Designing a nanobody against a DinB-like protein

The target is a DinB-like domain-containing protein from Chloroflexota.

Target sequence: MVNNQKSAEKLLKEGEKTELYFSSLMEHEWQICVYFDKKEWQIKDVLAHFISAEKAFLVLFDNIKKYGLGSPEDFSINEFNNSQVEKMKDIEIADLIKLFHVTRAQTINWVNGLAKEDMEKTGRHPAMGEAKLGEMVKMIYLHNQMHLQDVRSSINIYDGKQKNIQAINTDK

Starting nanobody: QVQLVESGGGLVQPRGSLRLSCAASGFSIRFAQVSWYRQAPGKEREMVSTINYNGSSTNYSDSVKGRFTISRDNAKNTVYLHMNSLKPEDTAVYYCNAQSWPFNPWGQGTQVTVSS

Predicted starting complex, target first:
């Protein structure tokens, strides 16, 4: 049984950690590539994605609470994510961090307003499939954690390449 | 690198059994719905089975209900398709797909051939 008060506390704590991490990044790091399939996603695009995904999840969760439905079966996660990230491409980094803060606060407020039985309601999540609302709420911060692992890995790869370039130039 | 790799295909006699595996690397399937699809020569790719993130909900196409079982082991980052009572009509390349951010990766496929 998922406790909405514990979930709200975890959302706050994990949101603060996420916000501090992005605030700690150097200017050049925001342009490091994290994902490449058909389009390049830089670290700034991951932050934009956190904002747009969380807003969309809140709409989805409210739908499940009220109607027990969820996302359409033909919903395209990739098309949605790429479209939302493109819409946000011109937002300044400082404003993206502020938007993340506000978005998380709205999520926490919504979760605090839930009745205990609401956490057991089920619907279709676009990535998880059929799931309980309480598990979907936990996924908000777990989703952040998963992608921040990829962000950290991408920075480590980038830093390793810079050391190799510097070592070659020093030897010459 | 985000990758799904299918394995366990092969040649099998009618009414035989196979177990396919779909192993994920470079990402976790812990929170992803995973589906098996198949494509026979000259036919469109069709859904076979779907399993939600924790295995509590599964769906099957009518052509495989009662014969195939989808399962997952999130600790091994793997999804399985247990195929029983195989028929020549089940001959196809079998692919897995995960609903994972930011990609919906597909595997390269594994051939299943049921001799007629």
């Amino acid at each position: 049984m998922v406790n909405n008060q514990k979930s709200a506390e975890k959302l706050l704590k994990e949101g603060e950690k996420t916000e501090l991490y992005f605030s700690s990044l150097m200017e050049h790091e925001w342009q490091i590539c994290v994902y490449f399939d058909k389009k390049e996603w830089q670290i700034k695009d991951v932050l934009a994605h956190f904002i747009s995904a969380e807003k969309a999840f809140l709409v989805l969760f409210d739908n499940i609470k009220k109607y027990g439905l969820g996302s359409p079966e033909d919903f395209s996660i990739n098309e949605f994510n790429n479209s939302q990230v493109e819409k946000m491409k011109d937002i300044e980094i400082a404003d993206l961090i502020k938007l993340f803060h506000v978005t998380r606060a709205q999520t926490i407020n919504w979760v605090n307003g839930l009745a205990k039985e609401d956490m057991e309601k089920t619907g279709r999540h676009p990535a998880m499939g059929e799931a309980k609302l309480g598990e979907m709420v936990k996924m908000i911060y777990l989703h952040n954690q998963m992608h921040l692992q990829d962000v950290r890995s991408s920075i480590n790869i980038y830093d390793g390449k810079q050391k190799n370039i510097q070592a070659i130039n020093t030897d010459k | 690198q985000v990758q799904l790799v299918e394995s366990g295909g092969g040649l099998v006699q009618p009414r035989g059994s196979l177990r396919l595996s779909c192993a994920a690397s470079g990402f976790s399937i812990r929170f992803a719905q995973v589906s098996w699809y198949r494509q026979a020569p000259g036919k469109e790719r069709e859904m076979v089975s779907t399993i939600n993130y924790n295995g509590s909900s599964t769906n099957y196409s009518d052509s495989v209900k009662g014969r195939f079982t989808i399962s997952r082991d999130n600790a091994k980052n793997t999804v399985y398709l247990h195929m029983n009572s195989l028929k020549p009509e089940d001959t196809a390349v079998y692919y897995c797909n995960a609903q994972s951010w930011p990609f919906n990766p597909w595997g390269q496929g594994t051939q299943v051939t049921v001799s007629s």

The structures and the effects of all mutations described here are computer predictions, not measurements.

1. The first candidate is R30I+F31Y, in the binder's CDR1 loop. R30 has no stable contact with the target, while F31 rests on a hydrophobic helical patch formed by target M139, L142 and M146. Predicted affinity is about the same, so the starting sequence remains the working design. I30 finds no steady partner either, and Y31 keeps M139 and L142 but loses M146. Elsewhere, binder W101 stops packing against target H49 and N81. The patch seems to tolerate either aromatic ring.

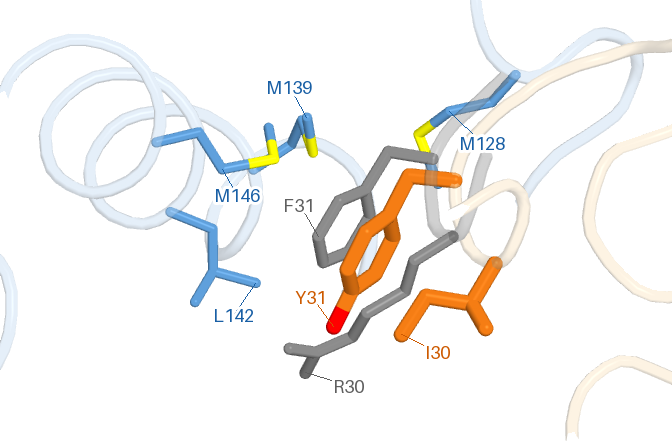
R30I+F31Y near target M139, L142 and M146, with old side chains in gray, new ones in orange and target residues in blue. Dashes in these pictures mark polar contacts in a single prediction; some don't hold up in repeat predictions, and the text doesn't count them.

2. F31E+W101N changes both CDR1 and CDR3. F31 covers the hydrophobic patch, and W101 lies against target H49, I77, N81 and H147, with a hydrogen bond to H49. Predicted affinity is far lower, and the candidate is dropped. The binder cannot be placed reliably, so there are no new contacts to read. Trading two large rings for smaller polar groups probably removes much of the hydrophobic contact, and glutamate would put a charge against nonpolar side chains.

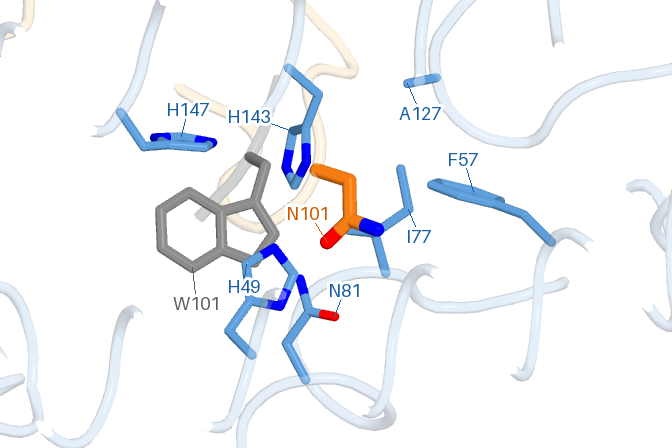
W101N laid onto the earlier design's pose, near target H49, I77, N81 and H147.

3. Next comes N52S+N104Q. In CDR2, N52 sits against target G129 and hydrogen-bonds to the backbone of E130 in the same loop, while N104 in CDR3 only grazes target I77 and N78. The pair lowers predicted affinity and is not kept. Q104 grazes the same residues, but S52 loses the hydrogen bond and makes only faint contact with target M128 and E130. Serine may be too short to reach the backbone as asparagine does.

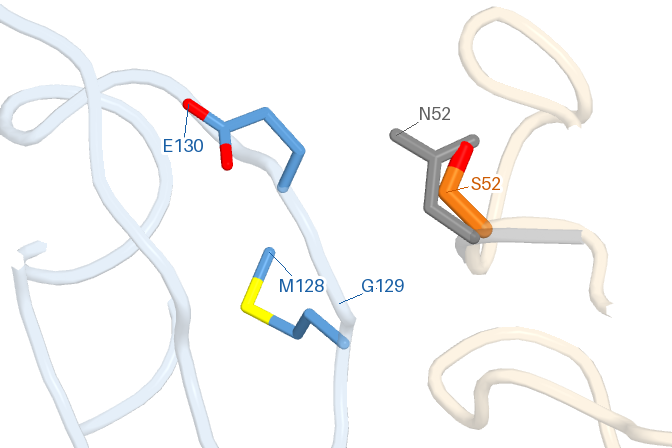
N52S beside target M128, G129 and E130.

4. S57T+F103I alters a CDR2 serine that brushes target E130 and a CDR3 phenylalanine that leans on target loop residues Y35 and D37. Predicted affinity comes out lower, leaving the working design unchanged. T57 makes fuller contact with E130, whereas I103 loses Y35 and hardly reaches target D37 and N78. A likely explanation is that branched isoleucine cannot replace the reach and flat face of a ring.

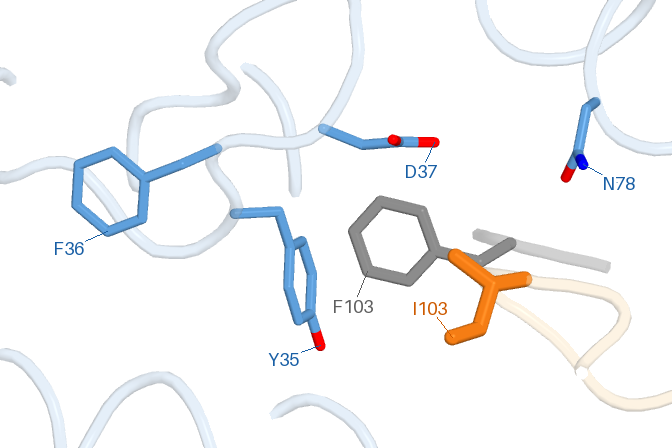
F103I with target Y35, F36, D37 and N78.

5. Both mutations in W101Q+F103V fall in CDR3, where W101 contacts target H49, I77, N81 and H147, and F103 contacts target Y35 and D37. This candidate has lower predicted affinity and is set aside. Q101 hydrogen-bonds to target H49 and H143 and lies against I77 and H143, while V103 only skims target D37 and N78. The extra hydrogen bond apparently does not make up for the nonpolar surface lost with the two rings.

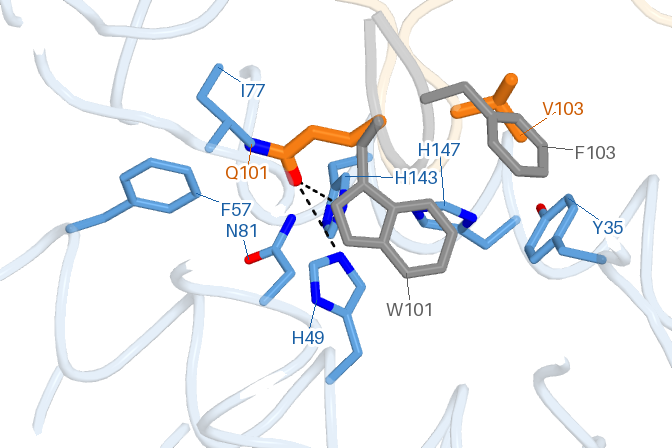
W101Q+F103V among target Y35, H49, I77, H143 and H147.

6. F31L+Y53M replaces the ring on the hydrophobic patch and another in CDR2. There, Y53 rests on target M128 and A131 and shares a backbone-to-backbone hydrogen bond with M128. Predicted affinity is much lower, so neither mutation is kept. No trustworthy bound arrangement emerges. Both replacements are hydrophobic, which suggests that side-chain shape also matters at one or both sites.

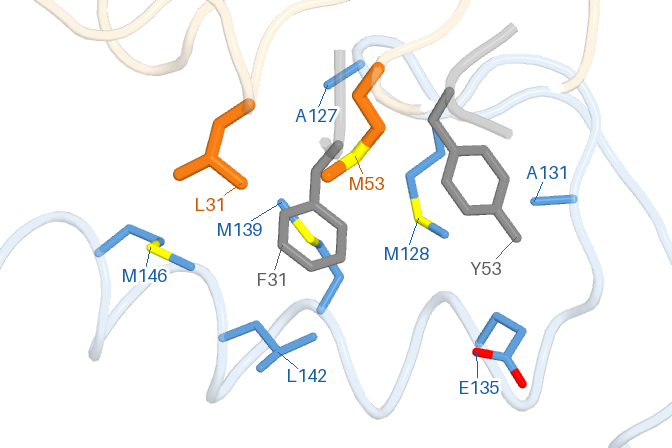
F31L+Y53M with target M128, A131, M139, L142 and M146.

7. In A32S+P102R, the CDR1 alanine being replaced lightly touches target A127, and the CDR3 proline sits against target Y35 and H147. Predicted affinity is higher, and this becomes the working design. S32 stays at the fringe of A127. R102 keeps both of proline's partners and adds contact with target W41, a salt bridge to D37 and a hydrogen bond to the backbone of K39. Binder W101 also trades packing against target N81 for H125. Arginine plausibly suits this loop because its long stem can lie along aromatic rings while its charged tip meets the aspartate, though a contribution from S32 cannot be excluded.

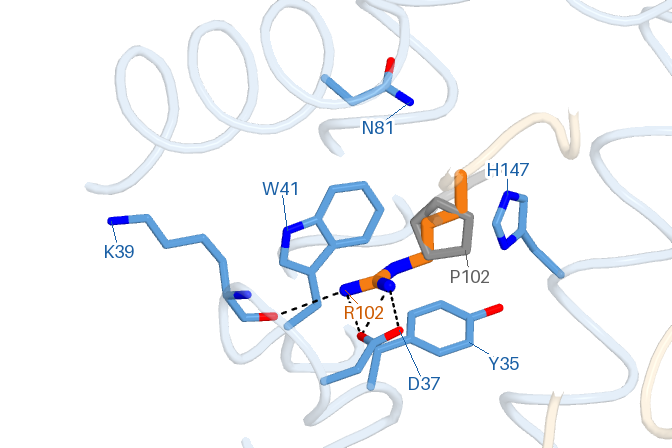
P102R with target Y35, D37, K39, W41 and H147.

8. F31I+Y53F is made on that new background, where F31 contacts target M139 and M146, and Y53 still lies on target M128 and A131. The result is lower predicted affinity, and the working design stays. I31 touches the same methionines. F53 retains the backbone hydrogen bond and both neighbors while adding target E135, which also gains a hydrogen bond from binder N54. These contacts do not explain the decline.

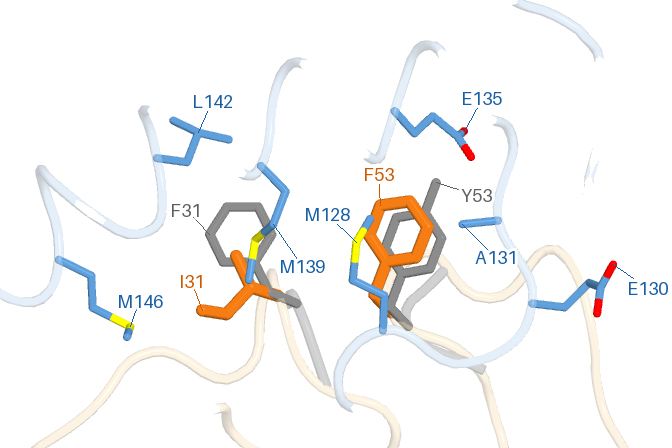
F31I+Y53F near target M128, A131, E135, M139 and M146.

9. Y53N+R102F changes the binder's hold on two target loops: Y53 meets target M128 and A131, and R102 engages target Y35, D37 and K39, along with nearby W41 and H147. Predicted affinity drops sharply, and the candidate is discarded. Its placement is too uncertain to assign contacts. Phenylalanine cannot form the salt bridge and asparagine offers much less packing surface than tyrosine, so both sites may weaken at once.

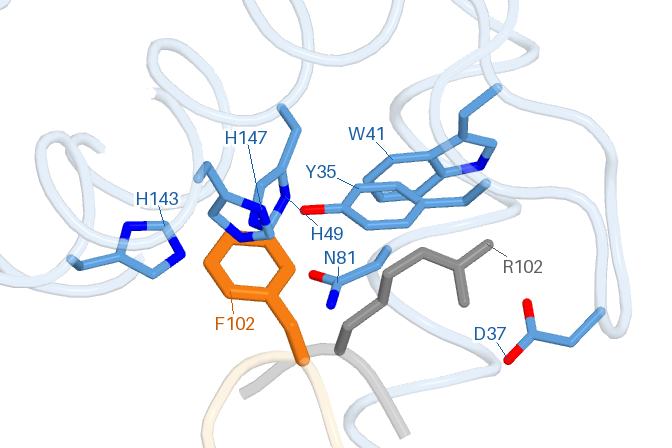
R102F laid onto the earlier design's pose, near target Y35, D37, W41 and H147.

10. The next candidate is F31Y+W101R. F31 lies on target M139 and M146. In the current working design, W101 sits among target F57, H125, A127 and H143, and its backbone hydrogen-bonds to target N81. Predicted affinity is lower, so the pair is left behind. Y31 covers target M139, L142 and M146. R101 keeps the backbone bond, runs along target H143, M146 and H147 and forms a salt bridge with D150, but leaves F57, H125 and A127. Since F31Y is tolerated in candidate 1, arginine is the likelier cause, perhaps because it vacates this partly nonpolar pocket.

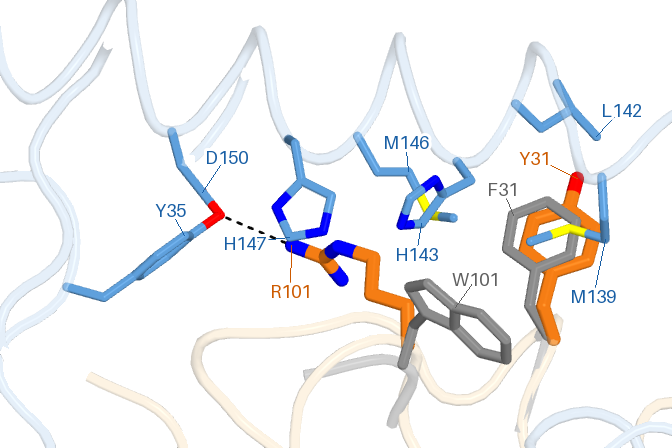
F31Y+W101R with target M139, L142, H143, M146, H147 and D150.

11. Q99L+R102Y involves two CDR3 residues. Q99 rests on target A127, and R102 has its polar links to target D37 and K39 and its contacts with Y35, W41 and H147. The mutations give lower predicted affinity and are not carried forward. L99 still meets A127 and Y102 still meets the three target rings, but the salt bridge and hydrogen bond are gone. Their loss may contribute, as may the fit of a bulky ring at 102 or of leucine at 99.

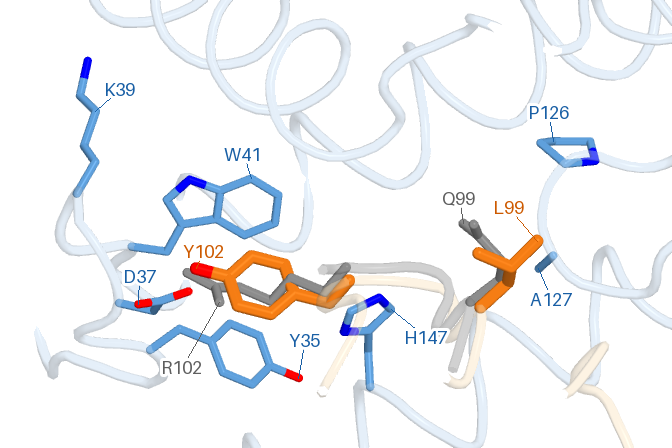
Q99L+R102Y beside target Y35, D37, K39, W41, A127 and H147.

12. F31L+R102S swaps the ring on target M139 and M146 and the arginine paired with target D37. Predicted affinity is far lower, and the working design holds. L31 shifts to target M139 and L142. S102 touches target Y35 and hydrogen-bonds to H147, but no longer engages D37, K39 or W41. Smaller side chains probably cover both sites less well. F31L also appears in the steep drop of candidate 6, although neither candidate tests it alone.

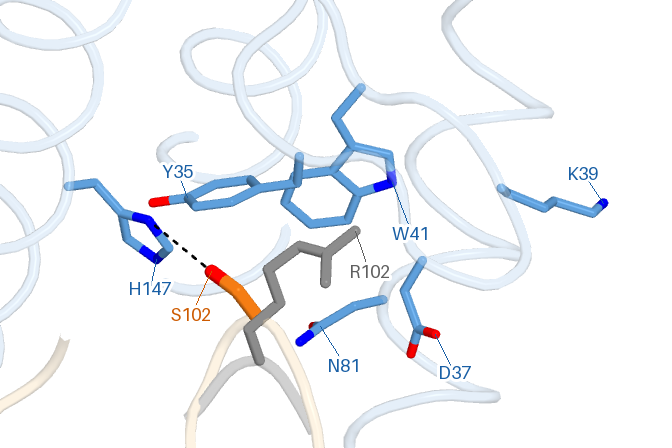
R102S near target Y35, D37, K39, W41 and H147.

13. Q99N+R102P shortens the glutamine on target A127 and restores the original proline in place of the arginine that reaches target D37 and K39. Predicted affinity is essentially unchanged, so the working design keeps Q99 and R102. N99 stays on A127 and adds a hydrogen bond to the backbone of target P126. P102 touches target Y35 and bonds through its own backbone to target N78. Binder W101 moves from target H125, A127 and H143 to Y35, W41 and N78. The salt bridge thus appears dispensable here, possibly because a rearranged CDR3 compensates.

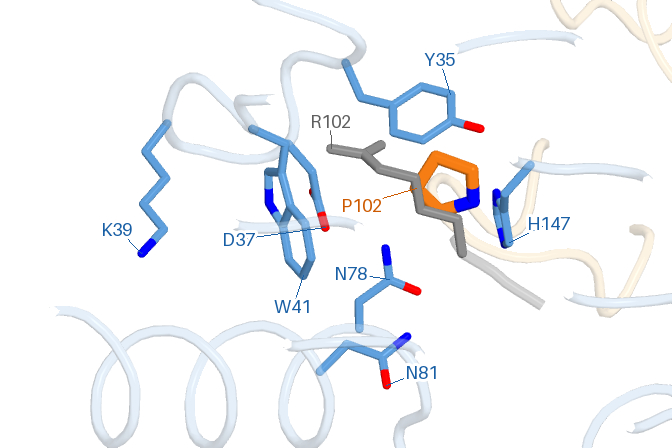
R102P with target Y35, D37, K39, W41 and N78.

14. S100T+W101M changes adjacent CDR3 residues. S100 just brushes target I77, while W101 occupies the pocket lined by target F57, H125, A127 and H143. Predicted affinity rises, and both mutations join the working design. T100 has only glancing contact with target I77 and A127. M101 preserves the pocket contacts and the backbone hydrogen bond to target N81, and also reaches target M139. A flexible nonpolar chain may fit the pocket better than rigid tryptophan, though T100 could also help by shaping the loop.

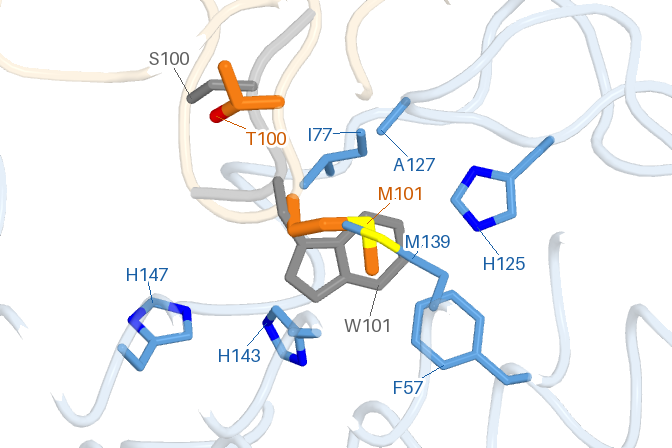
S100T+W101M among target F57, I77, H125, A127, M139 and H143.

15. Q99S+F103W acts on either side of that pair. Q99 lies against target A127, and F103 by now has only slight contact with target D37 and N78. Predicted affinity is higher, making this the working design. S99 maintains the A127 contact, and W103 settles against target D37, K38 and N78. The larger ring probably spans a gap that phenylalanine leaves open, but its effect cannot be separated from that of the smaller residue at 99.

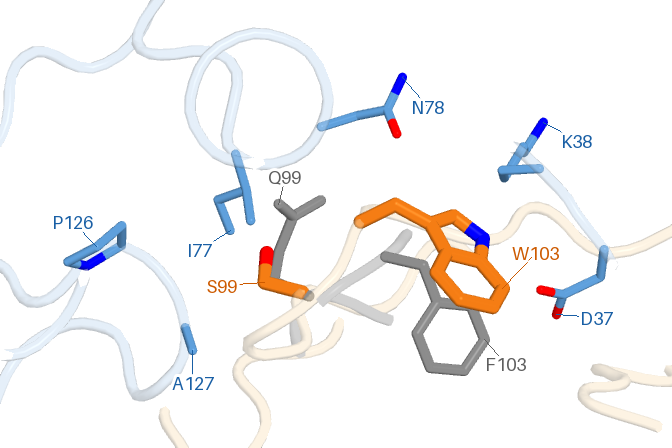
Q99S+F103W with target D37, K38, N78 and A127.

The best design overall is candidate 15, which carries A32S+Q99S+S100T+W101M+P102R+F103W. Its predicted affinity is far higher than that of the starting nanobody, and its interface is modelled with confidence.

Final sequence: QVQLVESGGGLVQPRGSLRLSCAASGFSIRFSQVSWYRQAPGKEREMVSTINYNGSSTNYSDSVKGRFTISRDNAKNTVYLHMNSLKPEDTAVYYCNASTMRWNPWGQGTQVTVSS

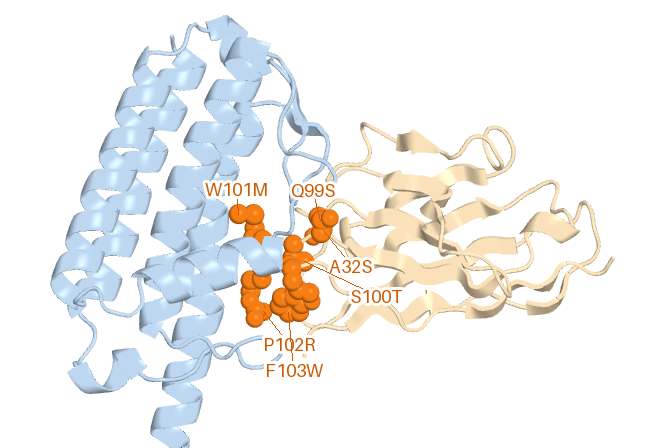
The whole final complex, with the target in pale blue, the binder in pale orange and side chains that differ from the start as orange spheres.

For this target, the predictions favor a binder that preserves its CDR1 and CDR2 contacts. Position 31 does best with an aromatic ring on target M139, L142 and M146, with phenylalanine retained and tyrosine apparently tolerated. Binder Q33 and Y53 pair backbone to backbone with target A127 and M128, while binder N52 hydrogen-bonds to the backbone of target E130. Every candidate that replaces N52 or Y53 has lower predicted affinity.

In CDR3, the predictions favor a hydrophobic residue at 101, especially methionine alongside T100, for the pocket around target F57, H125, A127, M139 and H143. Arginine at 102 complements target Y35, D37 and H147, although proline paired with N99 does about as well. A large aromatic at 103 reaches target D37, K38 and N78, and serine at 99 is enough to contact target A127.

The changes to avoid are polar or charged side chains at 101, aliphatic or acidic ones at 31, small branched ones at 103, and serine or aromatic rings at 102. An added hydrogen bond or salt bridge does not reliably raise predicted affinity, particularly when packing is lost with it. Because every candidate changes two residues, these preferences are inferences from pairs of mutations.